Designing a minibinder for the ribonuclease P protein component

The binder covers a surface of the ribonuclease P protein component where hydrophobic side chains from a helix and neighbouring strands are bordered by serines, lysines and arginines. The binder is an 86-residue chain of helices and strands.

Target sequence: MNNKKHIRFSLNKTERLKSRKAINLLFEKGKSLSQYPIKVIWLPQAPEKGLQAGFTVSSRHFKKATHRNRVKRLLRETYRLQKNELKLALQQEGNGLFLFFIYQGVDMPGFAVLYPVMGQLLNRLQKKMHENHQ

Starting design: SSDDEKIKKLRIRIELESGRKFDIEQRMPESEANKMLEEENEEELRDSVRIPLMILVQFTDEFSDEEVDSIENDLVKKFSVEEIPQ

Structure prediction before any mutation:
Amino acid sequence: MNNKKHIRFSLNKTERLKSRKAINLLFEKGKSLSQYPIKVIWLPQAPEKGLQAGFTVSSRHFKKATHRNRVKRLLRETYRLQKNELKLALQQEGNGLFLFFIYQGVDMPGFAVLYPVMGQLLNRLQKKMHENHQ
Amino acid sequence: SSDDEKIKKLRIRIELESGRKFDIEQRMPESEANKMLEEENEEELRDSVRIPLMILVQFTDEFSDEEVDSIENDLVKKFSVEEIPQ
């Protein structure tokens, strides 16, 4: 018996409304940064929510799901390897952060290309978060 | 400045090729809402409506990791965007 499926299906309307309100706030107040070929939408959030990240790939340039999945895995991997400095800075300042990364490139990227781009983008986010609290 | 911009409320309806359907109410700045409402390039708009959907499914507790992957791997079959009253 799969308890995880039953637990997920039992989520009440109040929990869904909170999630929809957070998404509305992201679109109302969220900001963006771009470091081609990556764009990130970001929003400060309560410190107890910590650092959260989501990822997607434009379907306009990648019609095959396998190609989109490969790019998404590269985004996650390059983020995961470099996120800890940002995470520590947020914890030290008592902040949380919501991130949503979008790959906007037209070509299949390599790890060697995405890794430094993601790193630069995360550094810029860290600077933005520090400026917002000074 | 940007925090003072008027807010519009949009209803975004999406049917995926799998037949899965979503009905999203989204508040956003008037300039962003107008970009979507006035977009004449169907492929640009089709790609744009995926963003609120992907954020919804990745950041709510309603969807398993497998369901999120399935939704992202799917393609938009039909969609509509309309302004609704506040």
């Amino acid at each position: 018996m799969n308890n995880k499926k039953h637990i997920r299906f039992s989520l009440n309307k109040t929990e869904r409304l909170k999630s929809r309100k957070a998404i509305n706030l992201l679109f109302e107040k969220g900001k963006s940064l771009s470091q081609y070929p990556i764009k990130v939408i970001w929003l400060p959030q309560a410190p107890e929510k910590g650092l959260q990240a989501g990822f997607t790939v434009s379907s306009r340039h990648f019609k095959k799901a396998t190609h989109r999945n490969r790019v998404k895995r590269l985004l996650r991997e390059t983020y995961r390897l470099q996120k800890n400095e940002l995470k520590l800075a947020l914890q030290q300042e008592g902040n949380g952060l919501f991130l949503f990364f979008i790959y906007q490139g037209v070509d299949m990227p390599g790890f060697a290309v995405l890794y430094p781009v993601m790193g630069q983008l995360l550094n810029r986010l860290q600077k933005k978060m520090h400026e917002n609290h000074q | 400045s940007s925090d003072d911009e008027k807010i519009k409320k949009l209803r975004i309806r999406i049917e995926l090729e799998s037949g899965r359907k979503f009905d999203i109410e989204q508040r956003m700045p008037e300039s962003e809402a107008n970009k979507m409402l006035e977009e004449e390039n169907e492929e640009e708009l089709r790609d744009s409506v995926r963003i609120p959907l992907m954020i919804l499914v990745q950041f709510t507790d309603e969807f398993s990791d497998e369901e999120v992957d399935s939704i992202e791997n799917d393609l938009v079959k039909k969609f509509s965007v309309e302004e609704i009253p506040q």

All contacts and outcomes here are computed from predicted structures of the interface, not measured. Each round edits the working design, meaning the best so far, and is compared with it. Edited positions always belong to the binder.

Round 1 changes P to V at position 52 and D to G at position 61. P52, in the second helix, rests on target F27, while loop residue D61 grazes target R8 and L11. Predicted affinity increases, and both replacements are kept. V52 still meets target F27, and G61 has no lasting contact. Removing a proline may steady the helix, though the glycine could also contribute.

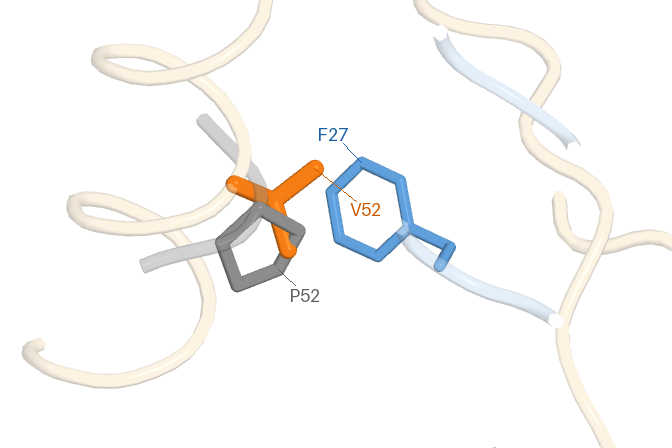
P to V at position 52 beside target F27, with the old side chain gray, the new one orange and the target blue. Throughout, dashed lines are the polar contacts of just the one model drawn; the text follows the consensus of the predictions, so the two can differ.

Round 2 changes R to F at position 50 and L to Q at position 56, both in the second helix. R50 hydrogen-bonds to the target's V57 backbone and lies against its S59, near its like-charged R68. L56 touches target I23. Predicted affinity decreases. Both new side chains only skim the target, so the lost hydrogen bond, the lost hydrophobic packing or both may be responsible.

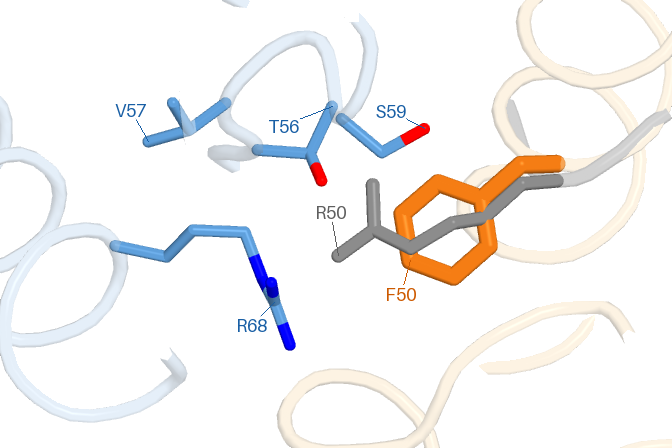
R to F at position 50, with target T56, V57, S59 and R68.

Round 3 changes D to N at position 47, R to D at position 50 and V to Y at position 68. D47 hydrogen-bonds to target S58 and S59, R50 bonds to target V57, and V68 brushes target K72. Predicted affinity decreases sharply. N47 holds only target S58, and D50 makes little contact. Y68 bonds to the target's F55 backbone, which binder Q58 releases. A thinner hydrogen-bond network is a plausible cause.

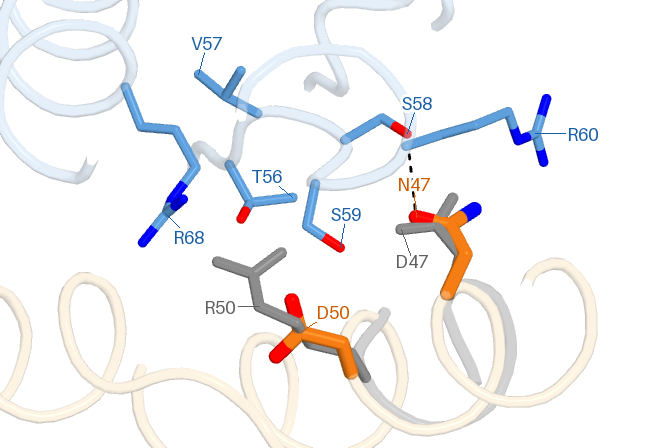
D to N at position 47 and R to D at position 50, with target V57, S58 and S59.

Round 4 changes S to H at position 2 and Q to V at position 26. S2 has no steady partner, while Q26, in the second strand, hydrogen-bonds to target N24 and touches target F27. Predicted affinity increases, making this the working design. H2 stays free, V26 keeps the F27 contact, and binder M28 joins it. Valine suits strands and aromatic neighbours, which may help, but its effect is not isolated.

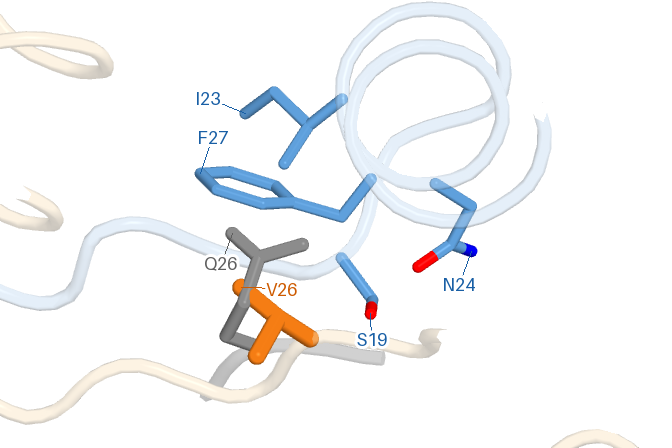
Q to V at position 26, with target N24 and F27.

Round 5 changes R to W at position 27 and D to Y at position 47. R27 forms a salt bridge and a backbone hydrogen bond with target E28, and D47 bonds to target S58 and S59. The result is a decrease in predicted affinity. W27 lies against target N24, and Y47 against target S58 and R60. Aromatic packing seems a poor substitute for the polar bonds.

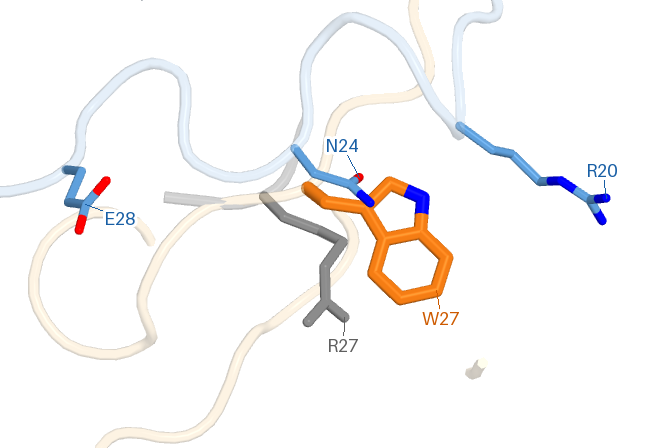
R to W at position 27, with target N24 and E28.

Round 6 changes S to D at position 18 and E to L at position 43. Loop residue S18 grazes target L11, and E43, in the second helix, pairs with target K63. Predicted affinity decreases greatly. The binder cannot be placed reliably, so contacts offer no explanation, although leucine cannot form the salt bridge.

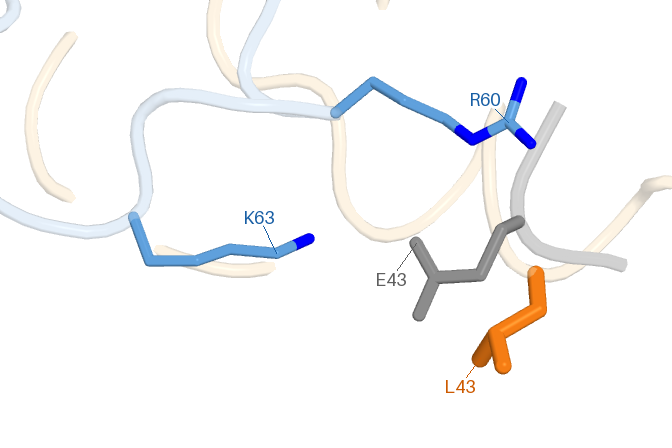
E to L at position 43, overlaid on the earlier design's pose, with target R60 and K63.

Round 7 changes H to S at position 2, E to L at position 32 and R to H at position 50. Only R50 engages the target, at V57 and S59. Predicted affinity decreases. H50 scarcely reaches target S59, and the other two remain off the interface. Histidine's shorter reach may matter, but indirect effects of its companions are possible.

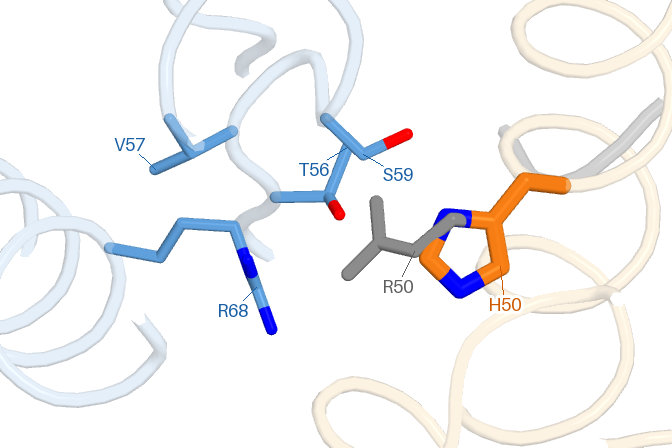
R to H at position 50, with target V57, S59 and R68.

Round 8 changes V to E at position 26 and E to K at position 62. V26 sits on target F27, and loop residue E62 pairs with target R20. A large decrease in predicted affinity follows. E26 keeps the F27 contact and bonds to target S19, while K62 bonds to the target's R16 backbone. The salt bridges of binder positions 23 and 62 disappear. Both an acid against an aromatic ring and a lysine near arginines are probably unfavorable.

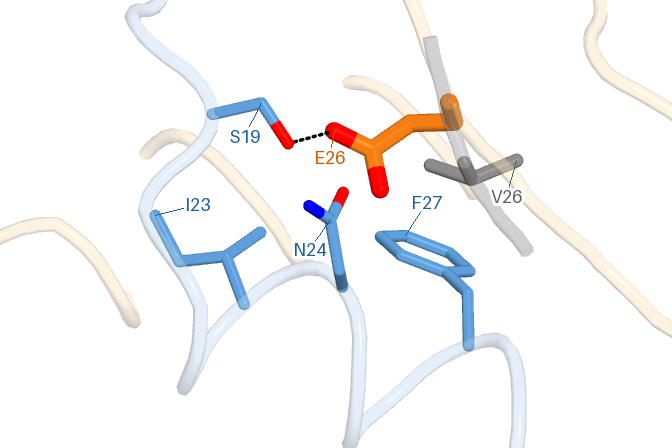
V to E at position 26, with target S19 and F27.

Round 9 changes N to D at position 41, R to F at position 50 and L to E at position 56. N41 brushes target R60, R50 bonds to target V57, and L56 now covers target L17, I23 and F27. Predicted affinity decreases. The binder shifts, F50 makes little contact, and D41 and E56 form salt bridges with target R60 and R20. These apparently cannot repay the lost contacts, including the hydrophobic packing.

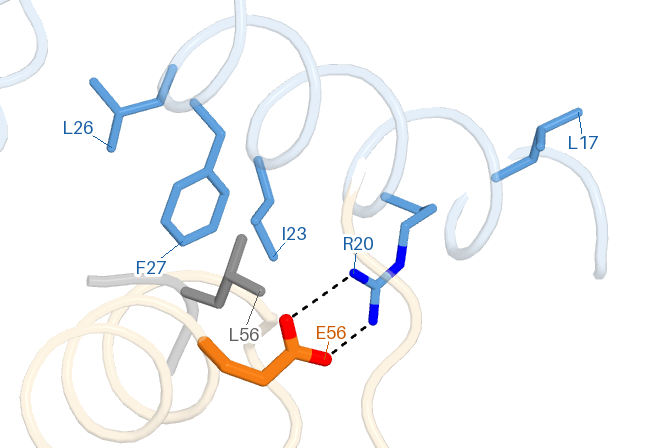
L to E at position 56, with target L17, R20, I23 and F27.

Round 10 changes E to D at position 43 and I to Y at position 51. E43 pairs with target K63, and I51, in the same helix, touches target I102. Predicted affinity decreases. D43 rests on target R60 without the salt bridge, and Y51 meets target T56 and I102. The acid may be too short, or the tyrosine may crowd binder M54, which leaves target T56.

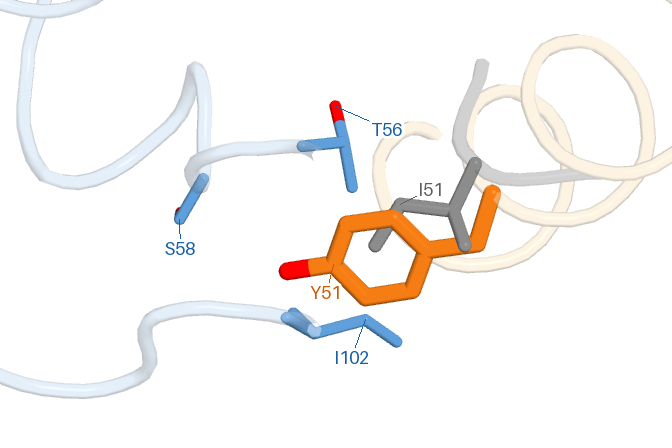
I to Y at position 51, with target T56 and I102.

Round 11 changes F to N at position 22 and I to D at position 24. Both strand residues lie against target L17, and F22 also touches target E15. Predicted affinity decreases steeply, and no trustworthy placement of the binder emerges. Polar side chains presumably fail to cover the target's leucine and may also destabilize the binder's fold.

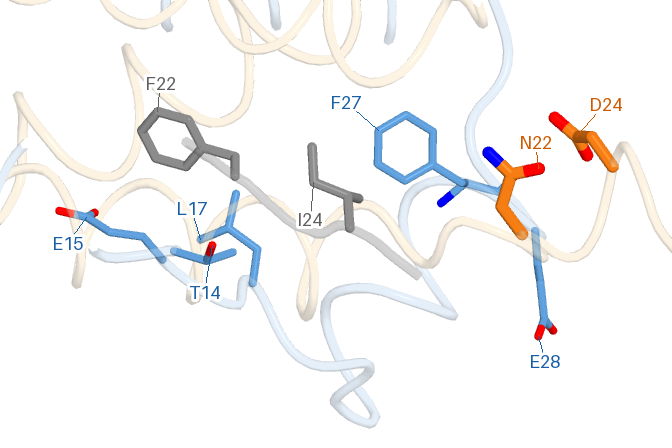
F to N at position 22 and I to D at position 24, overlaid on the earlier design's pose, with target E15 and L17.

Round 12 changes D to E at position 23 and R to Q at position 50. D23 pairs backbones with target E15 and L17 and forms a salt bridge with target R16, while R50 bonds to target V57. Predicted affinity decreases. E23 preserves its predecessor's bonds. Q50 instead bonds to target S59, which binder D47 lets go, so that rearrangement is the likelier cause.

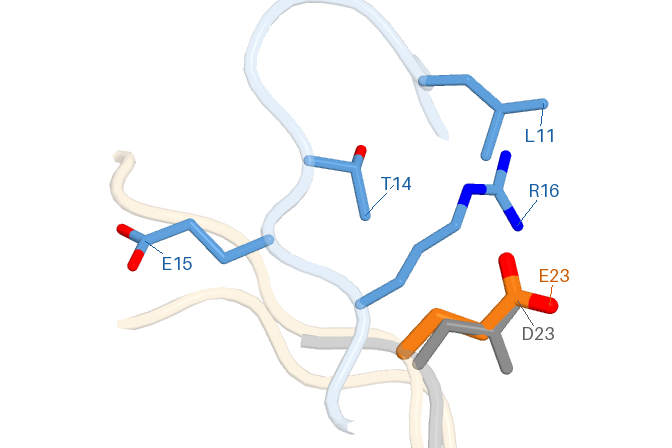
D to E at position 23, with target E15 and R16.

Round 13 changes P to R at position 29, E to Y at position 38 and L to I at position 56. P29, in the second strand, touches target E28, E38 has no steady partner, and L56 covers target L17, I23 and F27. Predicted affinity increases, and all three replacements carry forward. R29 pairs backbones with target F27 and bonds to the backbone of target E28 and G30. I56 keeps the same partners, and Y38 has none. Gaining the backbone NH that proline lacks is a likely reason, though it is not tested alone.

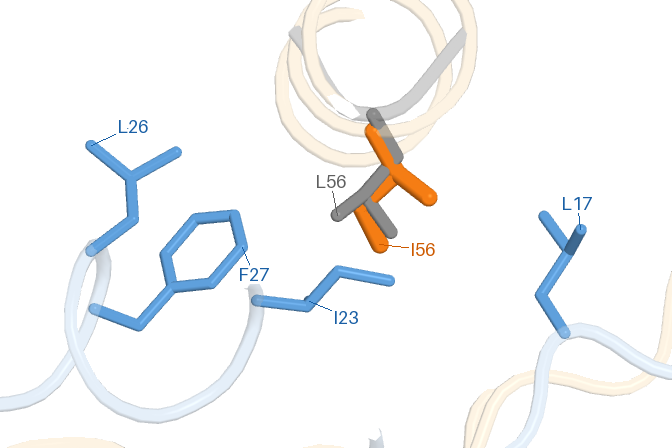
L to I at position 56, with target L17, I23 and F27.

Round 14 changes R to K at position 29 and E to D at position 72. R29 holds the target's backbone at F27, E28 and G30, and E72, in the third helix, bonds to target T56, R68 and K72. Predicted affinity is essentially unchanged, so the working design stays. The lysine retains bonds to target F27 and G30, and D72 to target T56 and K72, suggesting that similar chemistry suffices.

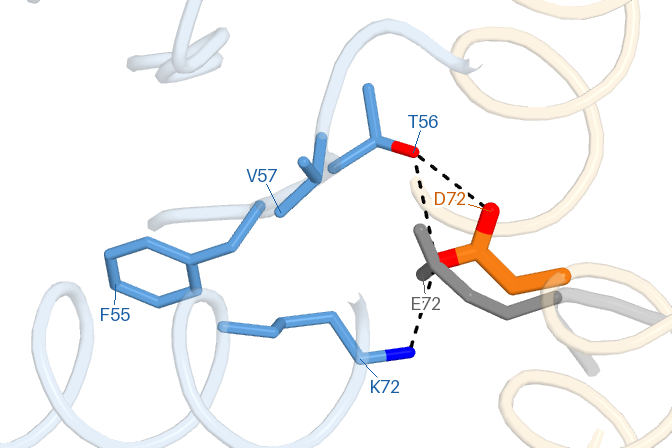
E to D at position 72, with target T56 and K72.

Round 15 changes K to M at position 21 and F to L at position 59. Strand residue K21 contacts target T14 and E15, and F59, in the second helix, nestles among target A22, I23, L26 and F98. Predicted affinity decreases. M21 keeps the same contacts, but L59 reaches only target F98 and F100. Leucine is probably too small to span the target's helix and strand.

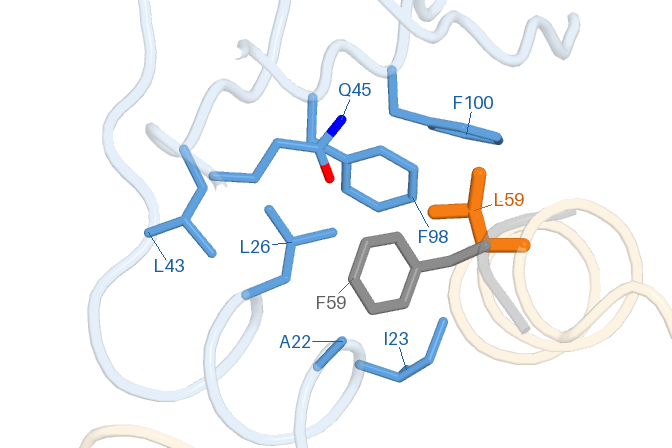
F to L at position 59, with target A22, I23, L26, F98 and F100.

Round 16 changes V to Q at position 26 and R to F at position 50. V26 touches target F27, and R50 contacts target V57 and S59. Predicted affinity holds about level, and neither replacement is kept. Q26 adds hydrogen bonds to target R20 and N24, while F50 only skims the surface. The new bonds may offset a loss, or neither position may be very demanding in this design.

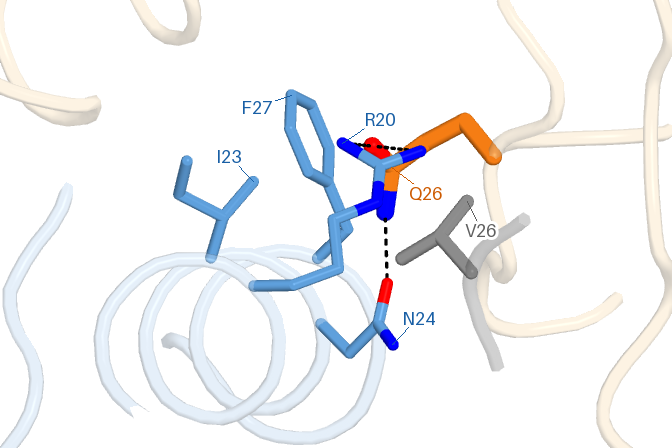
V to Q at position 26, with target R20, N24 and F27.

Round 17 changes I to L at position 24 and R to W at position 29. I24 rests on target L17, and R29 bonds to the target's backbone around F27. There is a large decrease in predicted affinity. The binder shifts, L24 loses contact, and W29 lies across target L26, F27 and E28 without the backbone pairing. Either change in shape could have pushed the strand out of alignment.

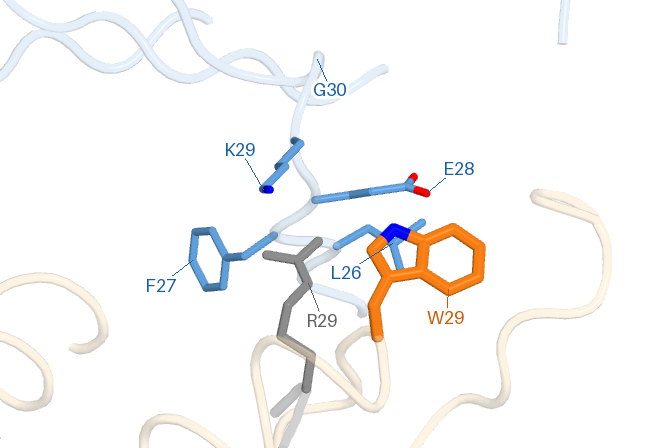
R to W at position 29, with target L26, F27 and E28.

Round 18 changes I to M at position 7, M to L at position 28 and E to I at position 43. Strand residues I7 and M28 touch target E28 and F27 respectively, and E43 contacts target R60 and K63. Predicted affinity decreases. M7 and L28 keep their partners, but I43 merely brushes target R60. The missing salt bridge may be responsible, as may binder R29's lost pairing with target F27.

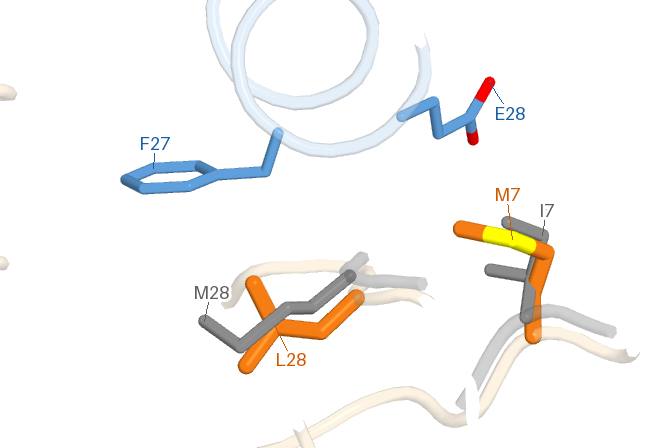
M to L at position 28 and I to M at position 7, with target F27 and E28.

Round 19 changes K to L at position 21 and D to W at position 23. Both pair backbones with target E15, and D23 also bonds to target R16 and L17. Predicted affinity decreases. The binder moves, leaving L21 out of contact and W23 just grazing target R16. Since methionine at position 21 preserved the pairing earlier, the bulky tryptophan is the stronger suspect.

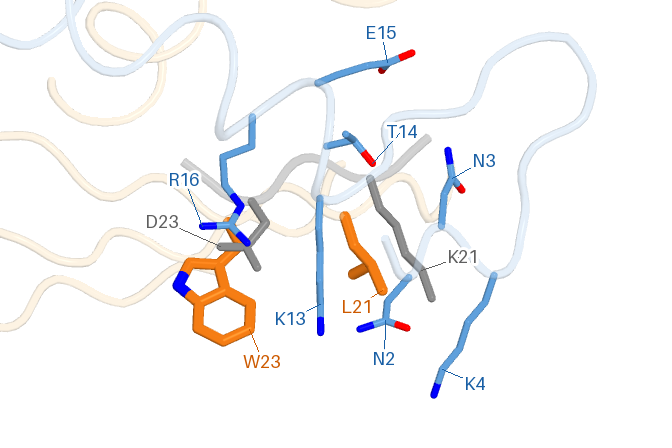
D to W at position 23 and K to L at position 21, with target T14, E15 and R16.

The best design comes from round 13 and also carries the replacements from rounds 1 and 4. It differs from the start by H2, V26, R29, Y38, V52, I56 and G61. Its predicted affinity is much higher, and its interface is modelled with confidence.

Final design: SHDDEKIKKLRIRIELESGRKFDIEVRMRESEANKMLYEENEEELRDSVRIVLMIIVQFTGEFSDEEVDSIENDLVKKFSVEEIPQ

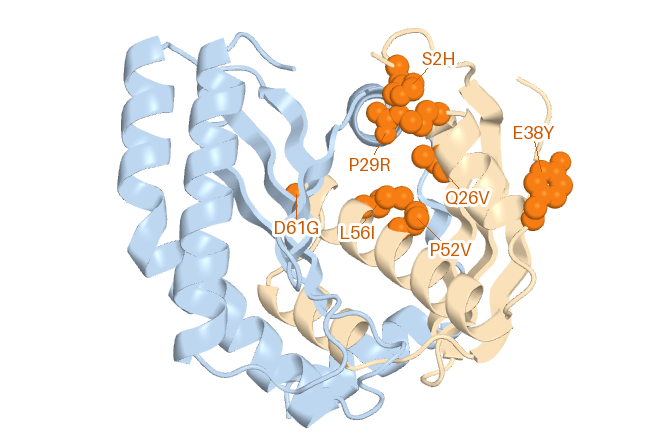
The final complex, with the target pale blue, the binder pale orange and side chains that differ from the start as orange spheres.

The predictions favor a binder whose second strand pairs with the target's backbone through positions 21, 23, 25 and 29, with arginine or lysine at 29. They also favor hydrophobic cover for target L17, I23, L26 and F27, supplied by binder F22, I24, V52, I55, leucine or isoleucine at 56, and the aromatic F59. Around this patch, acids at binder positions 23, 43, 62 and 72 meet target R16, K63, R20 and K72 respectively. Binder D47 holds target S58 and S59, and binder R27 pairs with target E28. Arginine is a reasonable choice at 50, although phenylalanine is tolerated alongside glutamine at 26.

The predictions disfavor polar or charged residues at 22, 24 and 56, bulky aromatics at 23, 27, 29, 47 and 51, shortening or removing the acid at 43, and reversing the charge at 62. Because every round combines replacements, these preferences for single positions remain inferences.